Substitutions in a minibinder against TsaE

The binder covers an acidic, mostly helical surface of TsaE, a tRNA threonylcarbamoyladenosine biosynthesis protein from a Paracoccaceae bacterium. Glutamates surround a small hydrophobic patch there, and a neighboring loop adds an arginine and a phenylalanine. All structures and binding effects here are computed predictions, and none is measured.

Target sequence: MTPLVSESESHTQEIAIKLLPYLEAGMVLLLNGPIGAGKSVFARAIISSLLAKSDREEDIPSPTFTLVQSYETEEFEIWHVDLYRIESELEIIELGLEEAFETSLCIIEWGEKLGRFTPDNHIEISFEPMTSFKSGRRLTFTTKDSKYAHRIARALE

Starting binder, 87 residues: MSRRIRTLVRQIKVKLYLGLDGYRAELRRELAELAAEVEAADFTDEERRIFLEGLRETAALVEAGRYREGFELFRAHLKEFYAARRR

The two are predicted to dock like this:
Amino acid sequence: MTPLVSESESHTQEIAIKLLPYLEAGMVLLLNGPIGAGKSVFARAIISSLLAKSDREEDIPSPTFTLVQSYETEEFEIWHVDLYRIESELEIIELGLEEAFETSLCIIEWGEKLGRFTPDNHIEISFEPMTSFKSGRRLTFTTKDSKYAHRIARALE
Amino acid sequence: MSRRIRTLVRQIKVKLYLGLDGYRAELRRELAELAAEVEAADFTDEERRIFLEGLRETAALVEAGRYREGFELFRAHLKEFYAARRR
């Protein structure tokens, strides 16, 4: 997967929007990186743009405390999930995430918390702060699924 | 898949994971209710068969007090069910 340099918050939003034509139910996006690295900016850009395609506009509050925020579009449901505060497998089970992985587009912050519940087929997006740009981020896309890898490459060319 | 089925699946998974004998009667009731919902749902014959087989096997493990095995078996059958739906 080819890493990308994002120079700004708006650049991160543009990268997210390029993915939109290739997103569908059953895809799980795991957003990794430190606090403030752009994960939420990326997630909100996807969610707001997909809602706009269904002629909907909603506030996209952070799911850090609620754990899950879901949104309906004409095509599928979106689950925006932040696992930062999760401490046990039981909480993952109680949220119904395994079912959501199969039926919805899932955008998950702090996905390393999933442990053994991590779906075999997912897309990981790592956000790394850069010293060469004060607001710069290096985004690295990783997936074992060759179909997803092809879609990402086409979206970002 | 209906919201009622999703809710029952989640509730059953939680109780199987906790694995307490005190939940056995409730698990029995929820598994029977889920089986009825699956029978009535708009699934293909293959999808319904996979789901119901999983429920039957899970129920047997619950009656034997083997809750953690039931948890893993239930999850495995659900994965097979979803694989059938994608076909």

The binder meets this surface with helices 1 and 4. The starting design is the first running best, and each round modifies the running best of that moment.

Round 1. Y17L and R86K change binder Tyr17 (helix 1), which hydrogen-bonds to target Glu89 and packs against Leu90 and Ile93, and binder Arg86 (helix 4), which pairs with target Glu102. They yield a binder predicted to grip far less firmly than the running best. The pose shifts, Leu17 rests on target Leu90, Glu91 and Glu94, and Lys86 has no stable partner. Either lost polar contact could matter.

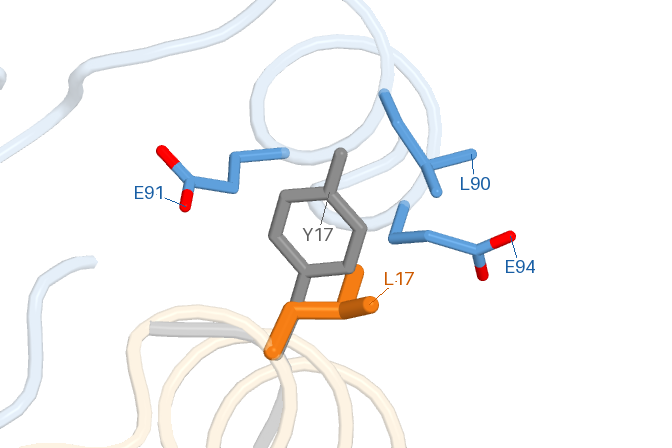
Y17L near target Leu90, Glu91 and Glu94, with the old binder laid onto the new pose (old side chain gray, new orange, target residues blue). Here and below, any dashes link polar atoms that lie close in one sampled model; the discussion ignores those that don't recur across predictions.

Round 2. L20P replaces a binder loop residue that makes no consistent target contact. The predicted effect is strongly unfavorable for binding. Pro20 also stays off the target, but binder Val9 and Lys13 lose target Glu99. Proline may constrain the loop and shift helix 1.

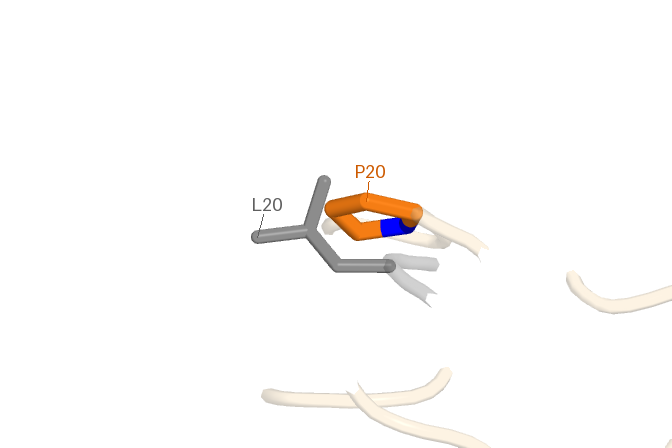
L20P, with no target residue near enough to draw.

Round 3. V14L and E72R alter binder Val14 (helix 1), which sits against target Glu94, and binder Glu72 (helix 4), which forms a salt bridge with target Arg116. The variant is predicted to show much weaker binding than the running best. Leu14 reaches target Leu90 and Ile93, while Arg72 finds no lasting partner. Reversing the charge opposite Arg116 is a plausible cause, though the leucine may contribute.

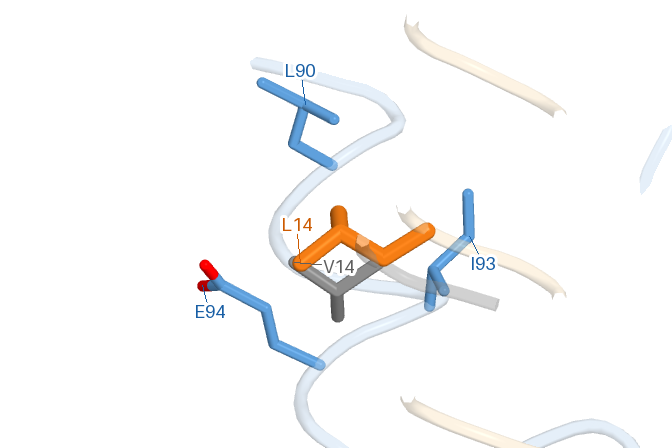
V14L beside target Leu90, Ile93 and Glu94.

Round 4. R10Q replaces binder Arg10 (helix 1), which lies against target Glu94. The resulting binder is expected to hold the target far less firmly. Gln10 hydrogen-bonds to the backbone of target Ile93 and Glu94, and new salt bridges form elsewhere, but binder Val9 and Lys13 lose Glu99 and binder Val14 loses Glu94. Arginine's length and charge may help seat helix 1 on this acidic surface.

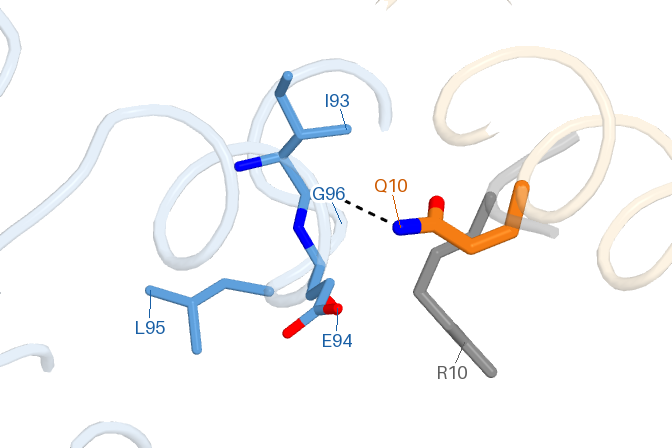
R10Q with target Ile93, Glu94, Leu95 and Gly96.

Round 5. R68E reverses the charge of binder Arg68 (helix 4), which sits close to the likewise positive target Arg116. The computed effect is favorable for binding, and this variant becomes the running best. Glu68 forms a salt bridge with Arg116, and binder Arg75 no longer crowds that residue. Turning repulsion into attraction probably explains the gain.

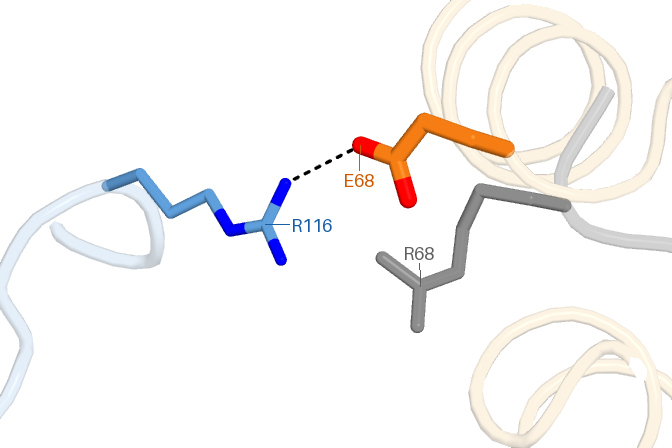
R68E and target Arg116.

Round 6. R10K and K13R swap two basic residues on binder helix 1: Arg10, against target Glu94, and Lys13, which touches target Ile93 and bridges Glu98 and Glu99. The variant is expected to bind much more weakly than the running best. Lys10 only grazes Glu94, Arg13 loses the Glu99 bridge, and binder Glu68 parts from target Arg116. The net charge is unchanged, so side-chain shape seems to matter at one or both positions.

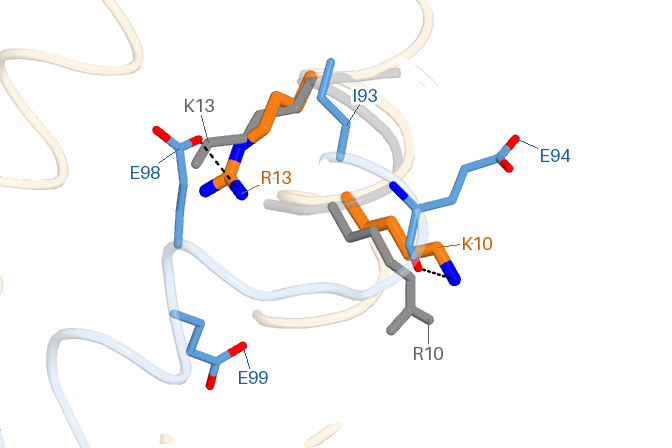
K13R and R10K among target Ile93, Glu94, Glu98 and Glu99.

Round 7. V9R and Y17W change binder Val9 (helix 1), which packs against target Glu99, and binder Tyr17, on target Glu89, Leu90 and Ile93. They yield a binder predicted to grip less firmly than the running best. Arg9 bridges to Glu99 and Trp17 keeps the tyrosine's contacts, including the hydrogen bond. Binder Arg75 again nears target Arg116, but the contacts do not clearly explain the decline.

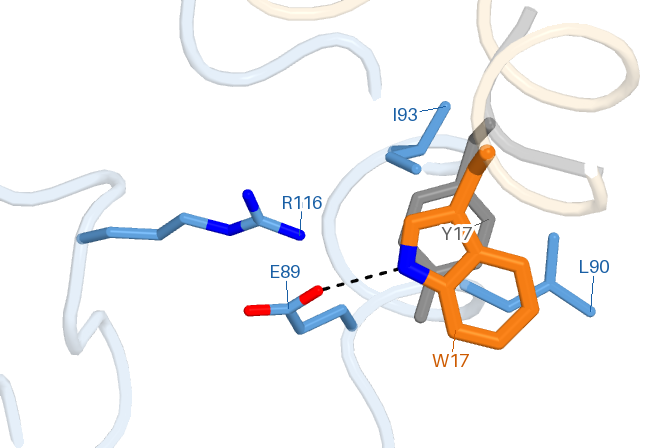
Y17W with target Glu89, Leu90, Ile93 and Arg116.

Round 8. Y82W enlarges binder Tyr82 (helix 4), which in the running best rests on target Glu102 and Thr103. The predicted effect is about neutral for binding, and the substitution is not kept. Trp82 covers the same residues, suggesting that either ring serves.

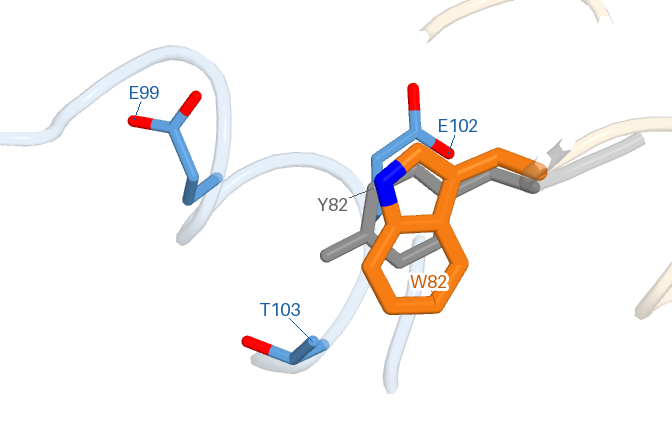
Y82W near target Glu99, Glu102 and Thr103.

Round 9. Y17V and R75Y replace binder Tyr17, the hydrogen-bond partner of target Glu89, and binder Arg75 (helix 4), which bridges to target Glu98 and leans on Phe117. Binding is expected to be much weaker than for the running best. Val17 touches only target Leu90 and Ile93, and Tyr75 keeps the packing without the salt bridge. Binder Val9 and Lys13 also lose target Glu99. Each substitution removes a polar contact, so both may be costly.

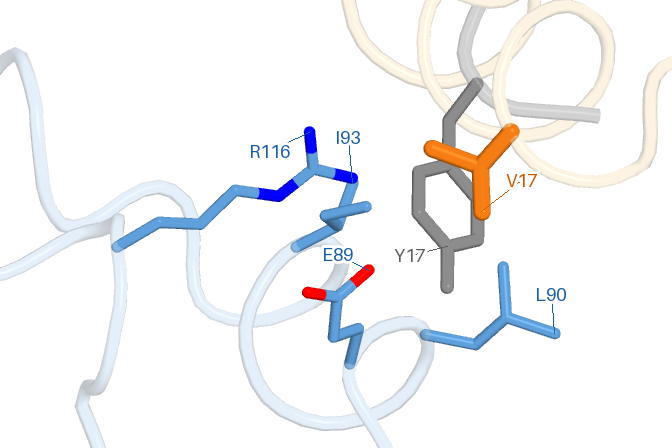
Y17V with target Glu89, Leu90, Ile93 and Arg116.

Round 10. Y17K alone replaces binder Tyr17 at its site on target Glu89, Leu90 and Ile93. It yields a binder predicted to grip far less firmly than the running best. The complex cannot be placed reliably, so the lysine's contacts are unknown. Taken with the leucine, valine and tryptophan variants, this suggests the site prefers a ring that both covers the hydrophobic patch and donates a hydrogen bond.

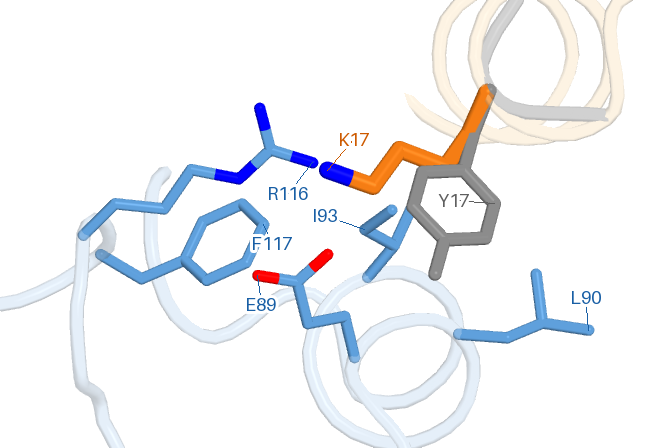
Y17K laid onto the earlier design's pose, near target Glu89, Leu90, Ile93, Arg116 and Phe117.

Round 11. R6F and Y82W change binder Arg6 (helix 1), which has no regular target contact, and binder Tyr82, on target Glu102 and Thr103. The modelled effect is favorable for binding, and both substitutions join R68E in the running best. Phe6 packs against target Glu99 and Thr103, while Trp82 keeps the tyrosine's partners. Since Y82W alone is neutral, the added phenylalanine packing probably supplies the gain, possibly with help from the tryptophan.

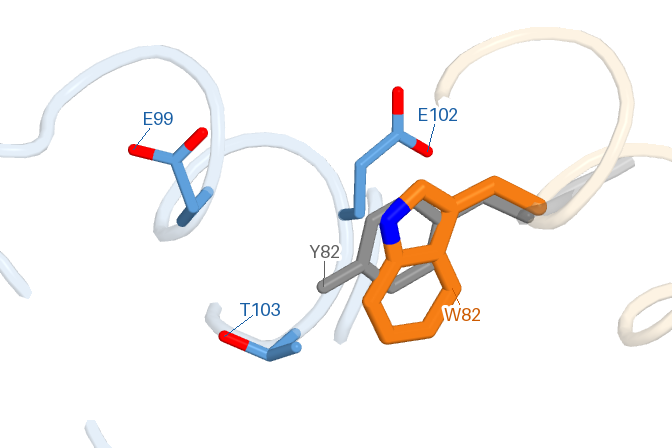
Y82W beside target Glu99, Glu102 and Thr103.

Round 12. W82R replaces binder Trp82, which lies over target Glu102 and Thr103. The variant is predicted to show much weaker binding than the running best. Arg82 bridges to target Glu99 and still touches Glu102, but leaves Thr103. The new charge pair apparently cannot replace a broad aromatic face.

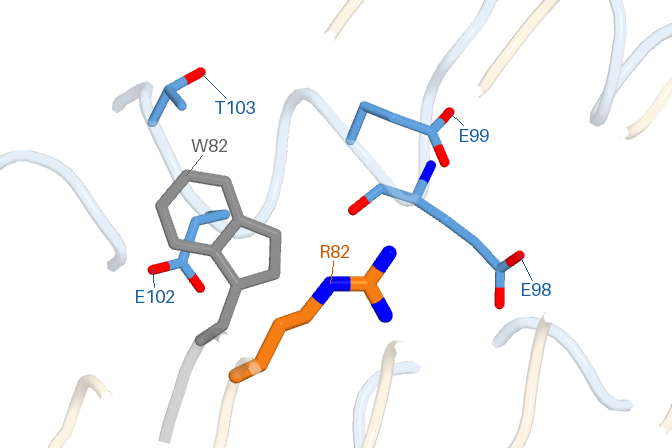
W82R among target Glu98, Glu99, Glu102 and Thr103.

Round 13. F6K and K13R alter binder Phe6, on target Glu99 and Thr103, and binder Lys13, which bridges target Glu98 and Glu99. They yield a binder expected to hold on far less firmly than the running best. Lys6 makes no stable contact, Arg13 pairs only with Glu98 as in round 6, and binder Val9 loses Glu99. Leaving Glu99 without these partners is the likely cost, though the two substitutions cannot be separated.

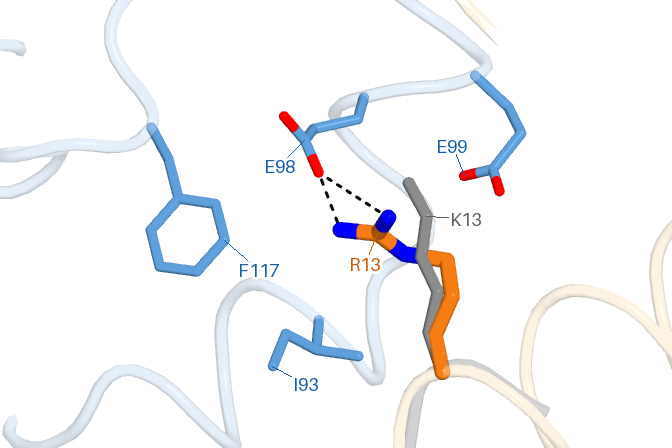
K13R with target Ile93, Glu98, Glu99 and Phe117.

Round 14. F6R and W82R replace the two binder rings that share target Thr103, with Phe6 also on Glu99 and Trp82 on Glu102. The predicted effect is strongly unfavorable for binding. Arg6 touches only Glu99. Arg82 hydrogen-bonds to the backbone of target Gly26 and Phe101, and binder Arg86 loses its bridge to Glu102. Neither arginine covers Thr103, again suggesting that packing matters more here than added charge.

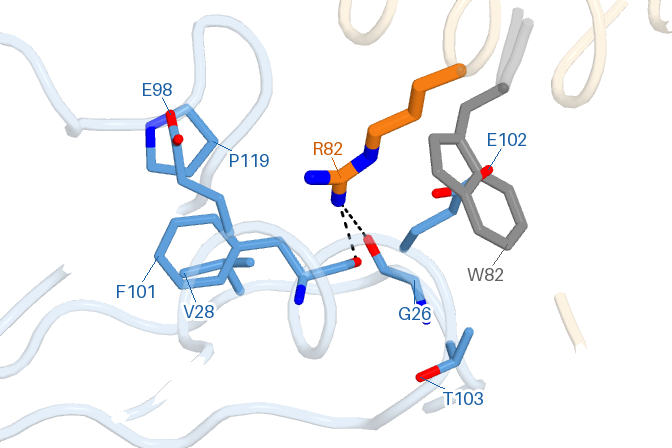
W82R near target Gly26, Phe101, Glu102 and Thr103.

Round 15. R75F replaces binder Arg75, which bridges to target Glu98, packs against Phe117 and, in the running best, sits near the positive Arg116. The variant is expected to bind much more weakly than the running best. Phe75 keeps only Phe117, while binder Val9 and Lys13 lose target Glu99 and binder Arg10 loses Glu94. As with Tyr75, the Glu98 bridge is gone, and it appears to be worth more than relief from the nearby repulsion.

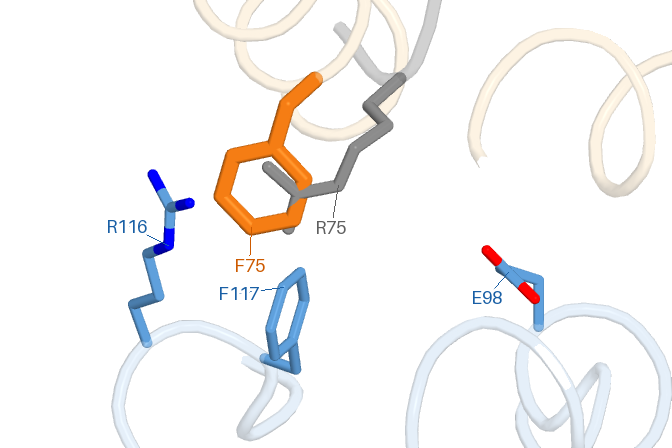
R75F with target Glu98, Arg116 and Phe117.

Round 16. F6Y and R10S change binder Phe6, on target Glu99 and Thr103, and binder Arg10, on target Glu94. They yield a binder predicted to grip less firmly than the running best. Tyr6 keeps Glu99 but not Thr103, and the short Ser10 only brushes target Ile93 and Glu94. Reduced packing at either position could account for this.

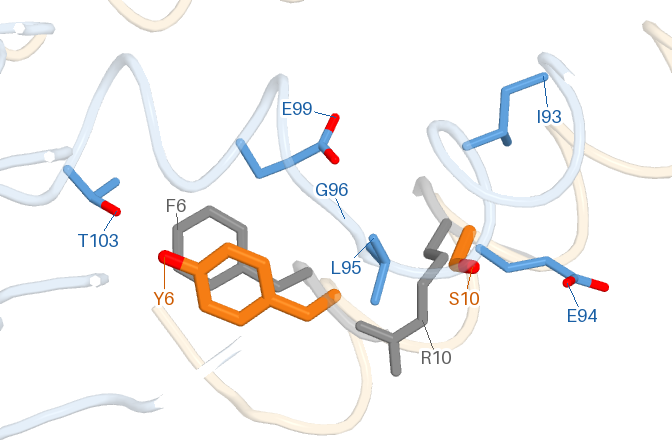
F6Y and R10S near target Ile93, Glu94, Glu99 and Thr103.

The best design overall comes from round 11 and carries R6F, R68E and Y82W. It is predicted to bind more strongly than the start, with a confidently modelled interface.

Final binder: MSRRIFTLVRQIKVKLYLGLDGYRAELRRELAELAAEVEAADFTDEERRIFLEGLRETAALVEAGRYEEGFELFRAHLKEFWAARRR

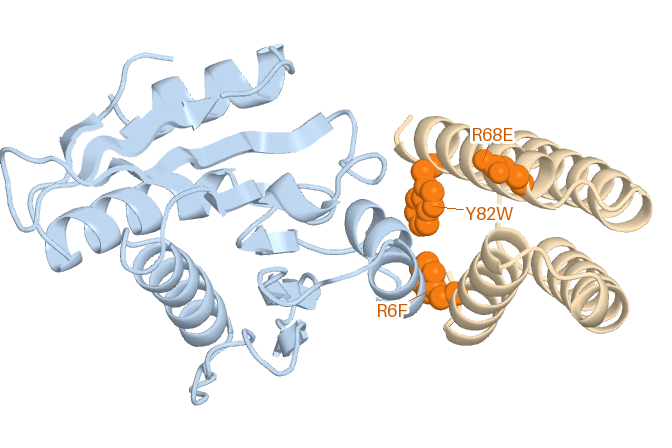
The final complex, with the target pale blue, the binder pale orange and side chains that differ from the start as orange spheres.

The predictions favor aromatic side chains at both ends of the interface. At one end, binder Tyr17 covers target Leu90 and Ile93 and hydrogen-bonds to Glu89, with binder Phe71 nearby on Ile93 and Phe117. At the other, binder Phe6 and a tryptophan or tyrosine at position 82 cover target Glu99, Glu102 and Thr103.

They also favor precisely placed charges: binder Arg10 against target Glu94, Lys13 bridging Glu98 and Glu99, Arg75 on Glu98, and Arg86 on Glu102. Opposite target Arg116, binder positions 68 and 72 are best left acidic. The Glu68 salt bridge does not persist in the final model, so removing the arginine may be the main benefit there. Support for binder Lys13, Glu72, Arg86 and the small packing residues Val9 and Val14 is less direct, because they change only in paired substitutions.

The predictions argue against proline at binder loop position 20, against trading interface rings for basic residues merely because the surface is acidic, and against treating lysine and arginine as interchangeable. Variants that pull binder Val9 and Lys13 away from target Glu99 consistently fare poorly in the models, even when they gain contacts elsewhere.